# A helical minibinder on an SRPBCC family protein

The surface that this binder covers on its target, an SRPBCC family protein from Alphaproteobacteria, is made of strands and their neighboring loops. Methionine, valine and isoleucine side chains lie among histidines, charged residues and accessible backbone. The 91-residue binder meets them with its second and third helices.

Target sequence: MMAIAHASFSIKRTFKHPPAKVFEAFAEQDKKHHWFVASDGPEWTTKRYGLDFTVGGREHGEWVGPDRIAHTNETTYLDIVDNERIVYAYTMAMDGVVHSASLATIQFLADDAGTQLTYCEQGAYFQGSDGIEGREKGWAWLLDHLEKALA

Starting binder: GNEEYKKEVRAIMKENRKMLAEIKEARKKLGKDDPEFQRALDRFSRESTRAFQRVYFIKVNNDDKDEELKELIAEASELYLEHKDFVEENQ

All structures and outcomes here come from computation, and none from experiment. Each mutant is built from the best design so far, called the reference, and compared with it.

## Helix 2 and the target's loop around G128

The first mutant swaps Q to R at position 53 and K to L at position 65. Q53, on helix 2, rests against the target's M94, H99 and G128 and hydrogen-bonds to its V97 backbone; K65, in a loop, has no lasting contact. The swaps yield a tighter predicted binder, which becomes the reference. R53 keeps the packing but bonds to the backbone of the target's V98 and Q127, while L65 stays off the interface. Arginine's long, forked side chain probably suits these separated backbone sites, although neither swap is tested alone.

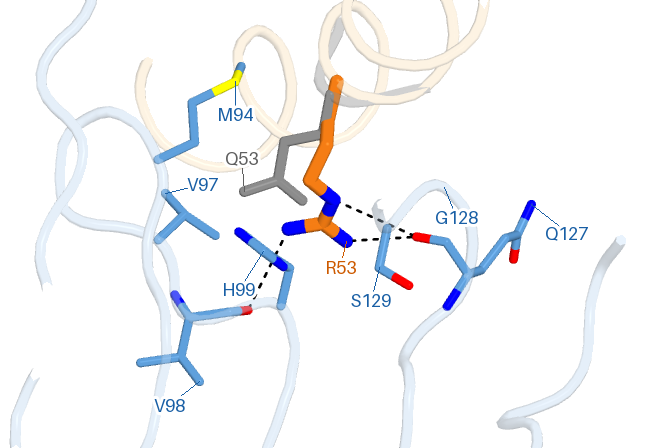
Q to R at position 53 near the target's M94, V98, H99 and Q127, with the old side chain gray, the new one orange and target residues blue. These views use one predicted model apiece and draw its polar contacts as dashes; the text follows the consensus of the predictions, so the two can differ.

The next mutant carries R to K at position 54, F to L at 57 and K to A at 84. R54 touches the target's G128, and F57 its H99, S129 and D130. K84 packs against and forms a salt bridge with the target's D95, and bonds to its R68 backbone. This mutant is predicted to be much the weaker binder. No reliable pose emerges, but losing an aromatic ring and a charge pair together is a plausible cause.

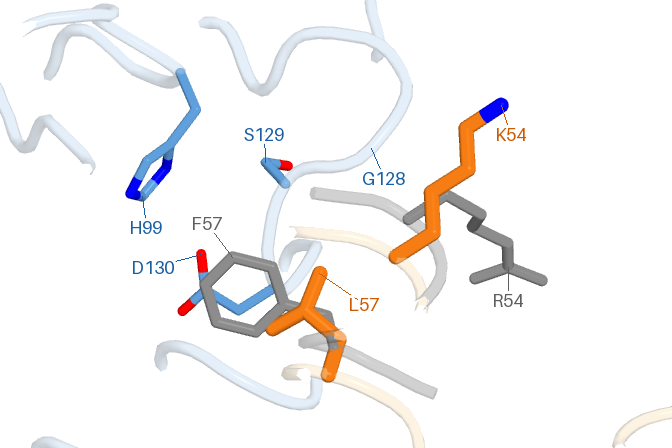
F to L at position 57 and R to K at 54, beside the target's H99, G128, S129 and D130.

R to K at position 53 alters the residue bonded to the target's V98 and Q127, and L to K at 81 alters one lying against its R68. Once both are introduced, predicted binding becomes far weaker. K53 keeps the Q127 bond but loses the one to V98, and K81 only grazes the target's D67. Positive charge alone may not suffice at 53, and a lysine near R68 may be repelled.

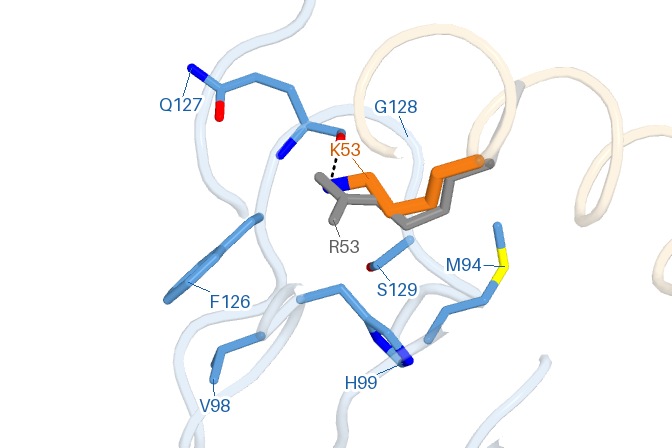
R to K at position 53, with the target's M94, V98, H99 and Q127.

R to H at position 53, Y to F at 56 and F to N at 57 come together. R53 and F57 both meet the target's H99 and G128 loop, while Y56 lies on its I69, H71 and M94 and hydrogen-bonds to H71. This mutant is expected to bind far less tightly. H53 bonds to the target's M94 backbone and N57 to that of G128 and S129, but both leave H99, and F56 cannot bond to H71. The new bonds apparently do not repay these losses.

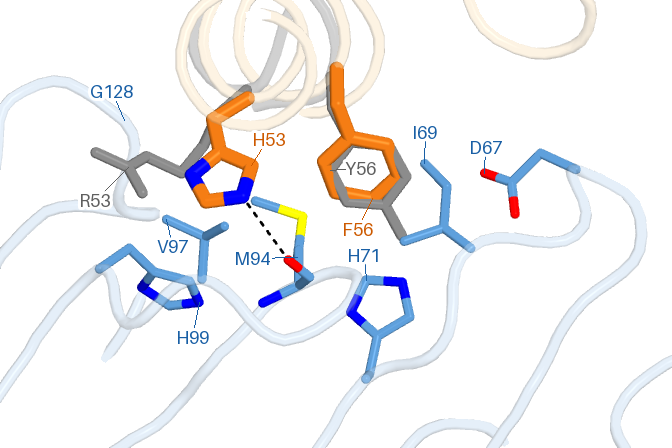
R to H at position 53 and Y to F at 56, near the target's I69, H71, M94 and H99.

Another mutant combines F to M at position 52, R to K at 53 and Y to N at 80. F52 brushes the target's I69 and M94, R53 bridges its V98 and Q127, and Y80 packs against its I69 and bonds to D95. The combination greatly hinders predicted binding. With no dependable pose, it is only an inference that the nonpolar patch at I69 needs aromatic cover.

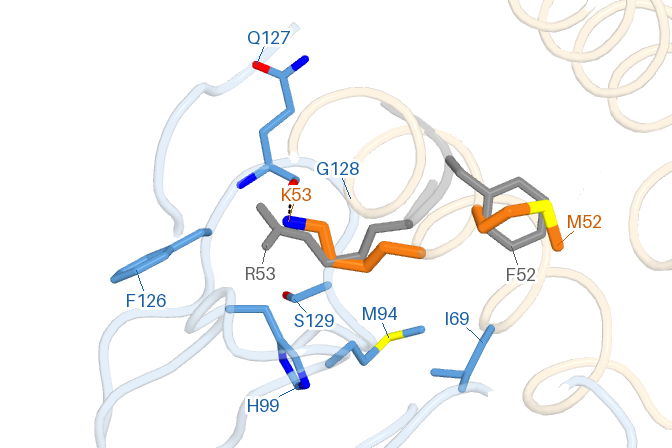
R to K at position 53 and F to M at 52, with the target's I69, M94, H99 and Q127.

R to T at position 53, R to N at 54 and F to Q at 57 replace three residues along the target's G128 loop, two of which also reach its H99. They yield a much looser predicted binder. T53 makes no backbone bonds; N54 and Q57 bond to the target's G128 backbone, but none of the three touches H99. Smaller polar side chains seem unable to fill this space.

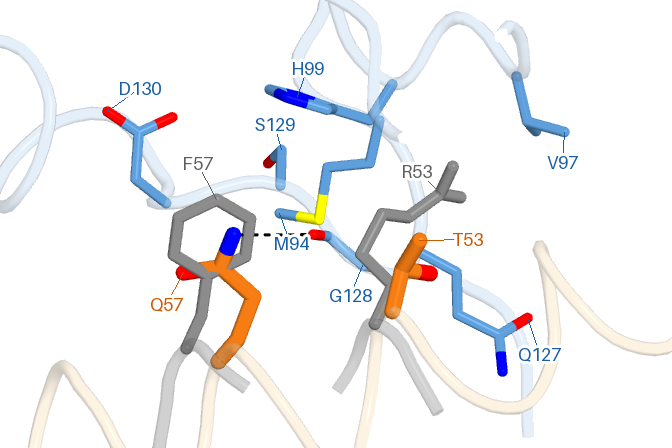
R to T at position 53 and F to Q at 57, by the target's M94, H99, G128 and S129.

## The target's strands and D95

Y to N at position 56 is paired with K to F at 84. Y56 covers the target's I69, H71 and M94, and K84 links its R68 backbone to D95. The mutant is computed to be the weaker binder by a wide margin, and its placement is uncertain. Asparagine is probably too short to cover that patch, and phenylalanine offers an aspartate no complementary charge.

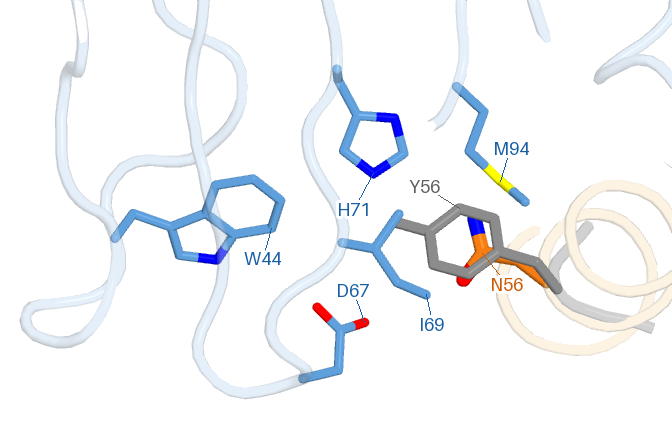
Y to N at position 56, overlaid on the reference pose, near the target's I69, H71 and M94.

Y to F at position 80 removes the hydroxyl bonded to the target's D95, and E to M at 88 changes a residue that skims its R68. With these swaps, the binder becomes far weaker in the model. F80 still meets the target's I69, while M88 has no stable contact. Elsewhere, the binder's Y56 loses its bond to H71 and K84 its packing against D95. The Y80 hydroxyl may help position both helices, though the swap at 88 could contribute.

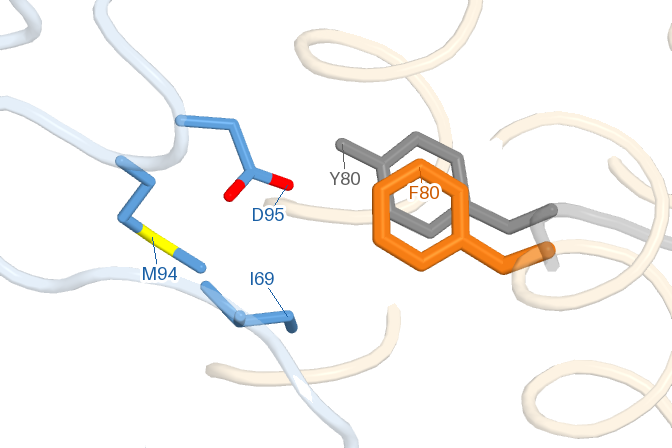
Y to F at position 80, beside the target's I69, M94 and D95.

The following mutant has R to Y at position 46, Y to H at 56 and E to D at 88. R46 leans on the target's V97, Y56 bonds to its H71, and E88 lightly touches its R68. The prediction is for much looser binding. The new residues keep the same neighbors, but H56 makes no bond to H71, and the binder's K84 stops packing against D95. Histidine may lack the reach of the tyrosine hydroxyl.

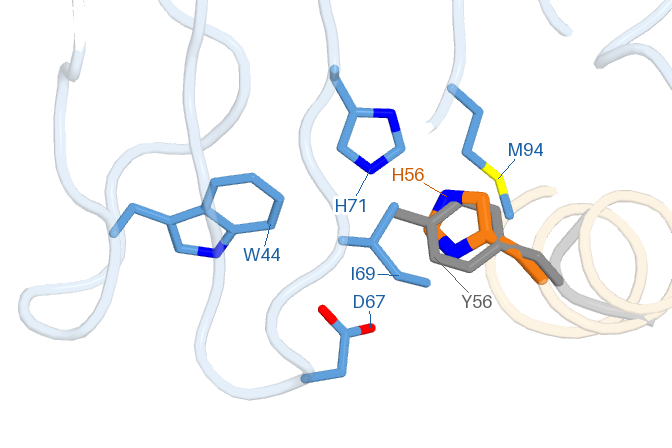
Y to H at position 56, with the target's I69, H71 and M94.

R to L at position 46 and R to S at 50 change two residues flanking the target's V97, while K to Y at 84 changes the partner of its D95. Together they severely hinder modelled binding, and no trustworthy pose is found. Both the lost salt bridge and reduced cover of V97 are possible causes.

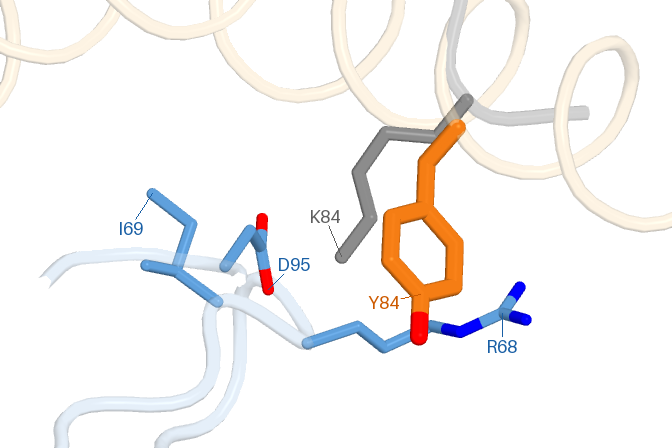
K to Y at position 84, near the target's R68, I69 and D95.

R to E at position 54, K to R at 84 and D to Q at 85 come next. R54 touches the target's G128, while K84 and D85 form salt bridges with its D95 and R68, respectively. The swaps yield a looser predicted binder, though the drop is less steep. E54 still meets G128, but R84 scarcely contacts D95, and both Q85 and the binder's L81 lose R68. Keeping a positive charge at 84 seems insufficient without the right geometry.

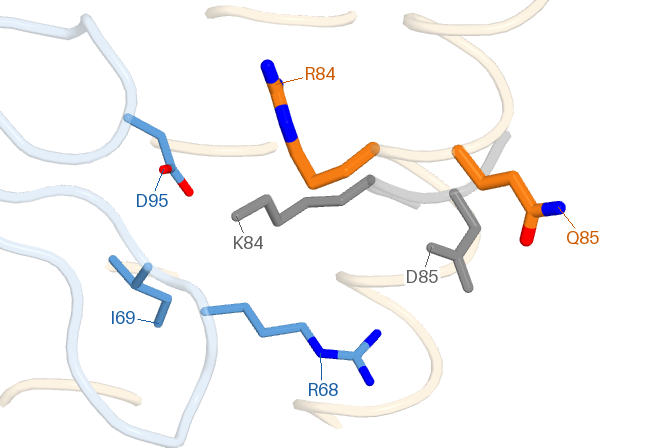
K to R at position 84 and D to Q at 85, facing the target's R68 and D95.

The same positions, contacting the target's G128, D95 and R68, now receive R to Y at 54, K to A at 84 and D to E at 85. This mutant is predicted to be by far the weaker binder. Y54 stays on G128 and E85 keeps its salt bridge, but A84 reaches nothing, and the binder's Y56 loses I69 and its bond to H71. The R68 salt bridge apparently cannot compensate.

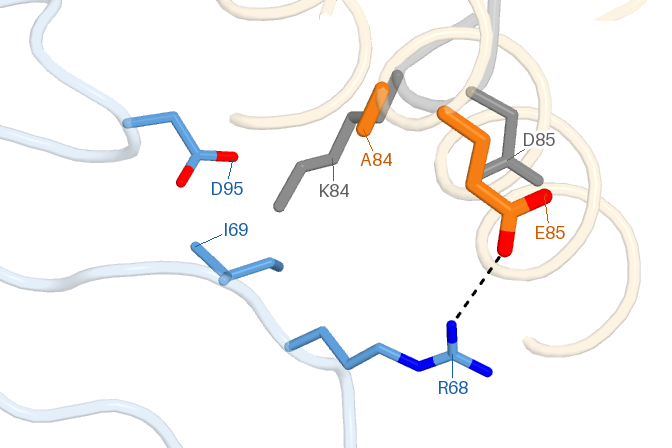
K to A at position 84 and D to E at 85, with the target's R68, I69 and D95.

## The end of helix 2 and its surroundings

R to E at position 27 and A to G at 51 alter residues without steady target contacts; N to L at 61 alters one bonded to the target's D130 backbone. Once they are introduced, predicted binding becomes tighter, and this mutant, still carrying R53 and L65, is the new reference. E27 and G51 remain off the interface, while L61 packs against D130 and G134, in a target helix. Added nonpolar contact is the likeliest explanation, though the other swaps may contribute.

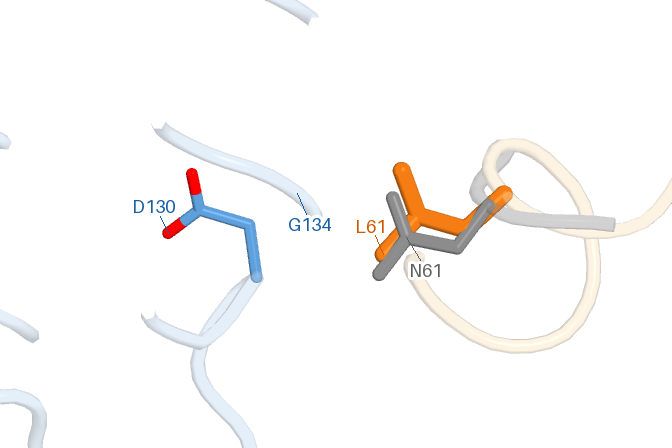
N to L at position 61, beside the target's D130 and G134.

V to I at position 9 and S to T at 77 each enlarge a residue with no persistent target contact. The mutant may well bind as tightly as the reference, according to the prediction, and is not carried forward. Neither new residue engages the target, which probably explains the tie.

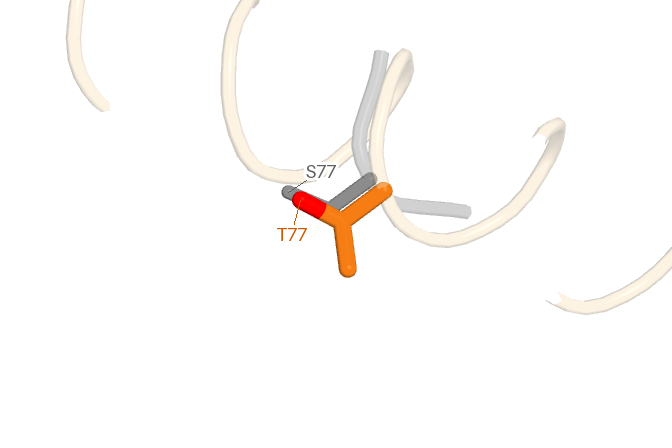
S to T at position 77, with no target residue near enough to draw.

R to K at position 53 returns, with L to I at 61. R53 bonds to the target's V98 and Q127, and L61 lies on its D130 and G134. The pair strongly hinders predicted binding. K53 gains contact with S129 but again loses the V98 bond, I61 misses G134, and the binder's K84 no longer packs against D95. Both swaps conserve chemical class, so shape probably matters.

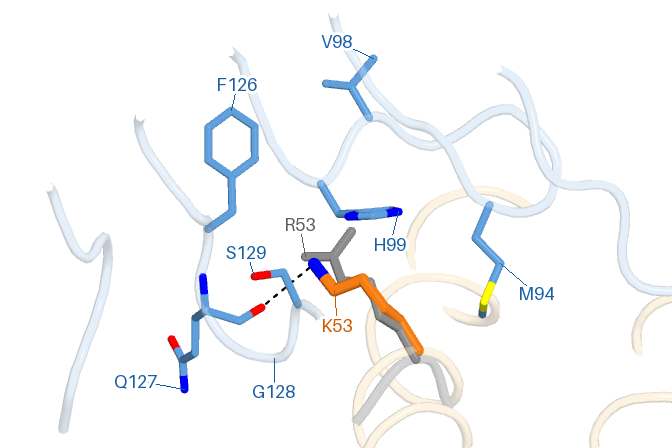
R to K at position 53, near the target's V98, H99, Q127 and S129.

F to V at position 52, Y to F at 56 and L to F at 61 are combined. F52 and Y56 share the target's I69, Y56 bonds to its H71, and L61 covers its D130 and G134. The swaps yield a much looser binder in the model. V52 keeps I69, but F56 trades it for the target's W44 and loses the H71 bond, while F61 extends to its K137. Helix 2 appears to shift, perhaps for want of the tyrosine hydroxyl.

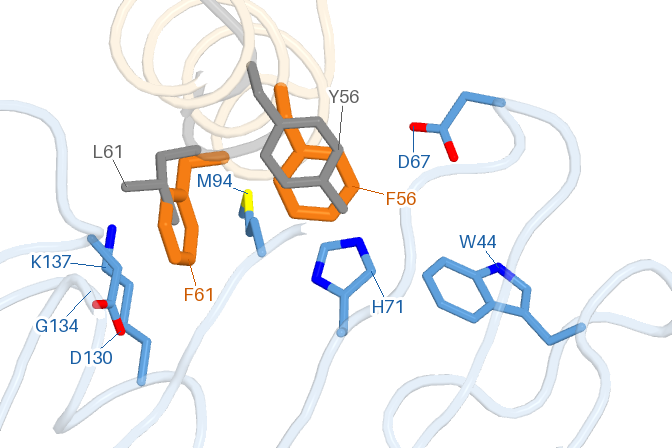
Y to F at position 56 and L to F at 61, with the target's W44, H71, G134 and K137.

## What the target asks of a binder

The best design carries E27, G51, R53, L61 and L65. It is predicted to bind far better than the start, with a confidently modelled interface.

Final binder: GNEEYKKEVRAIMKENRKMLAEIKEAEKKLGKDDPEFQRALDRFSRESTRGFRRVYFIKVLNDDLDEELKELIAEASELYLEHKDFVEENQ

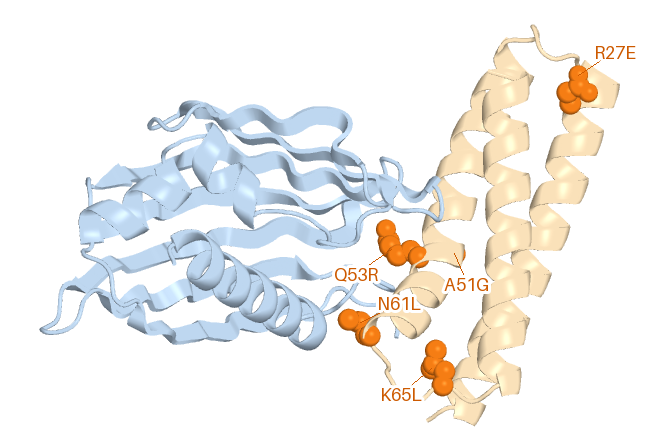
The whole final complex, with the target pale blue, the binder pale orange and side chains that differ from the start as orange spheres.

On helix 2, the predictions favor arginine at 53 to bridge the target's V98 and Q127 backbone, tyrosine at 56 to cover its I69 and M94 and bond to H71, phenylalanine at 57 against its H99, and leucine at 61 over its D130 and G134. The binder's R46, T49 and R50 surround the target's V97. On helix 3, they favor tyrosine at 80 and lysine at 84 for the target's D95, with leucine at 81 and an acidic residue at 85 for its R68.

Because swaps come in groups, each preference is an inference. The predictions argue against removing either tyrosine hydroxyl, trading large side chains on helix 2 for small polar ones, or treating lysine and arginine as interchangeable at 53 and 84.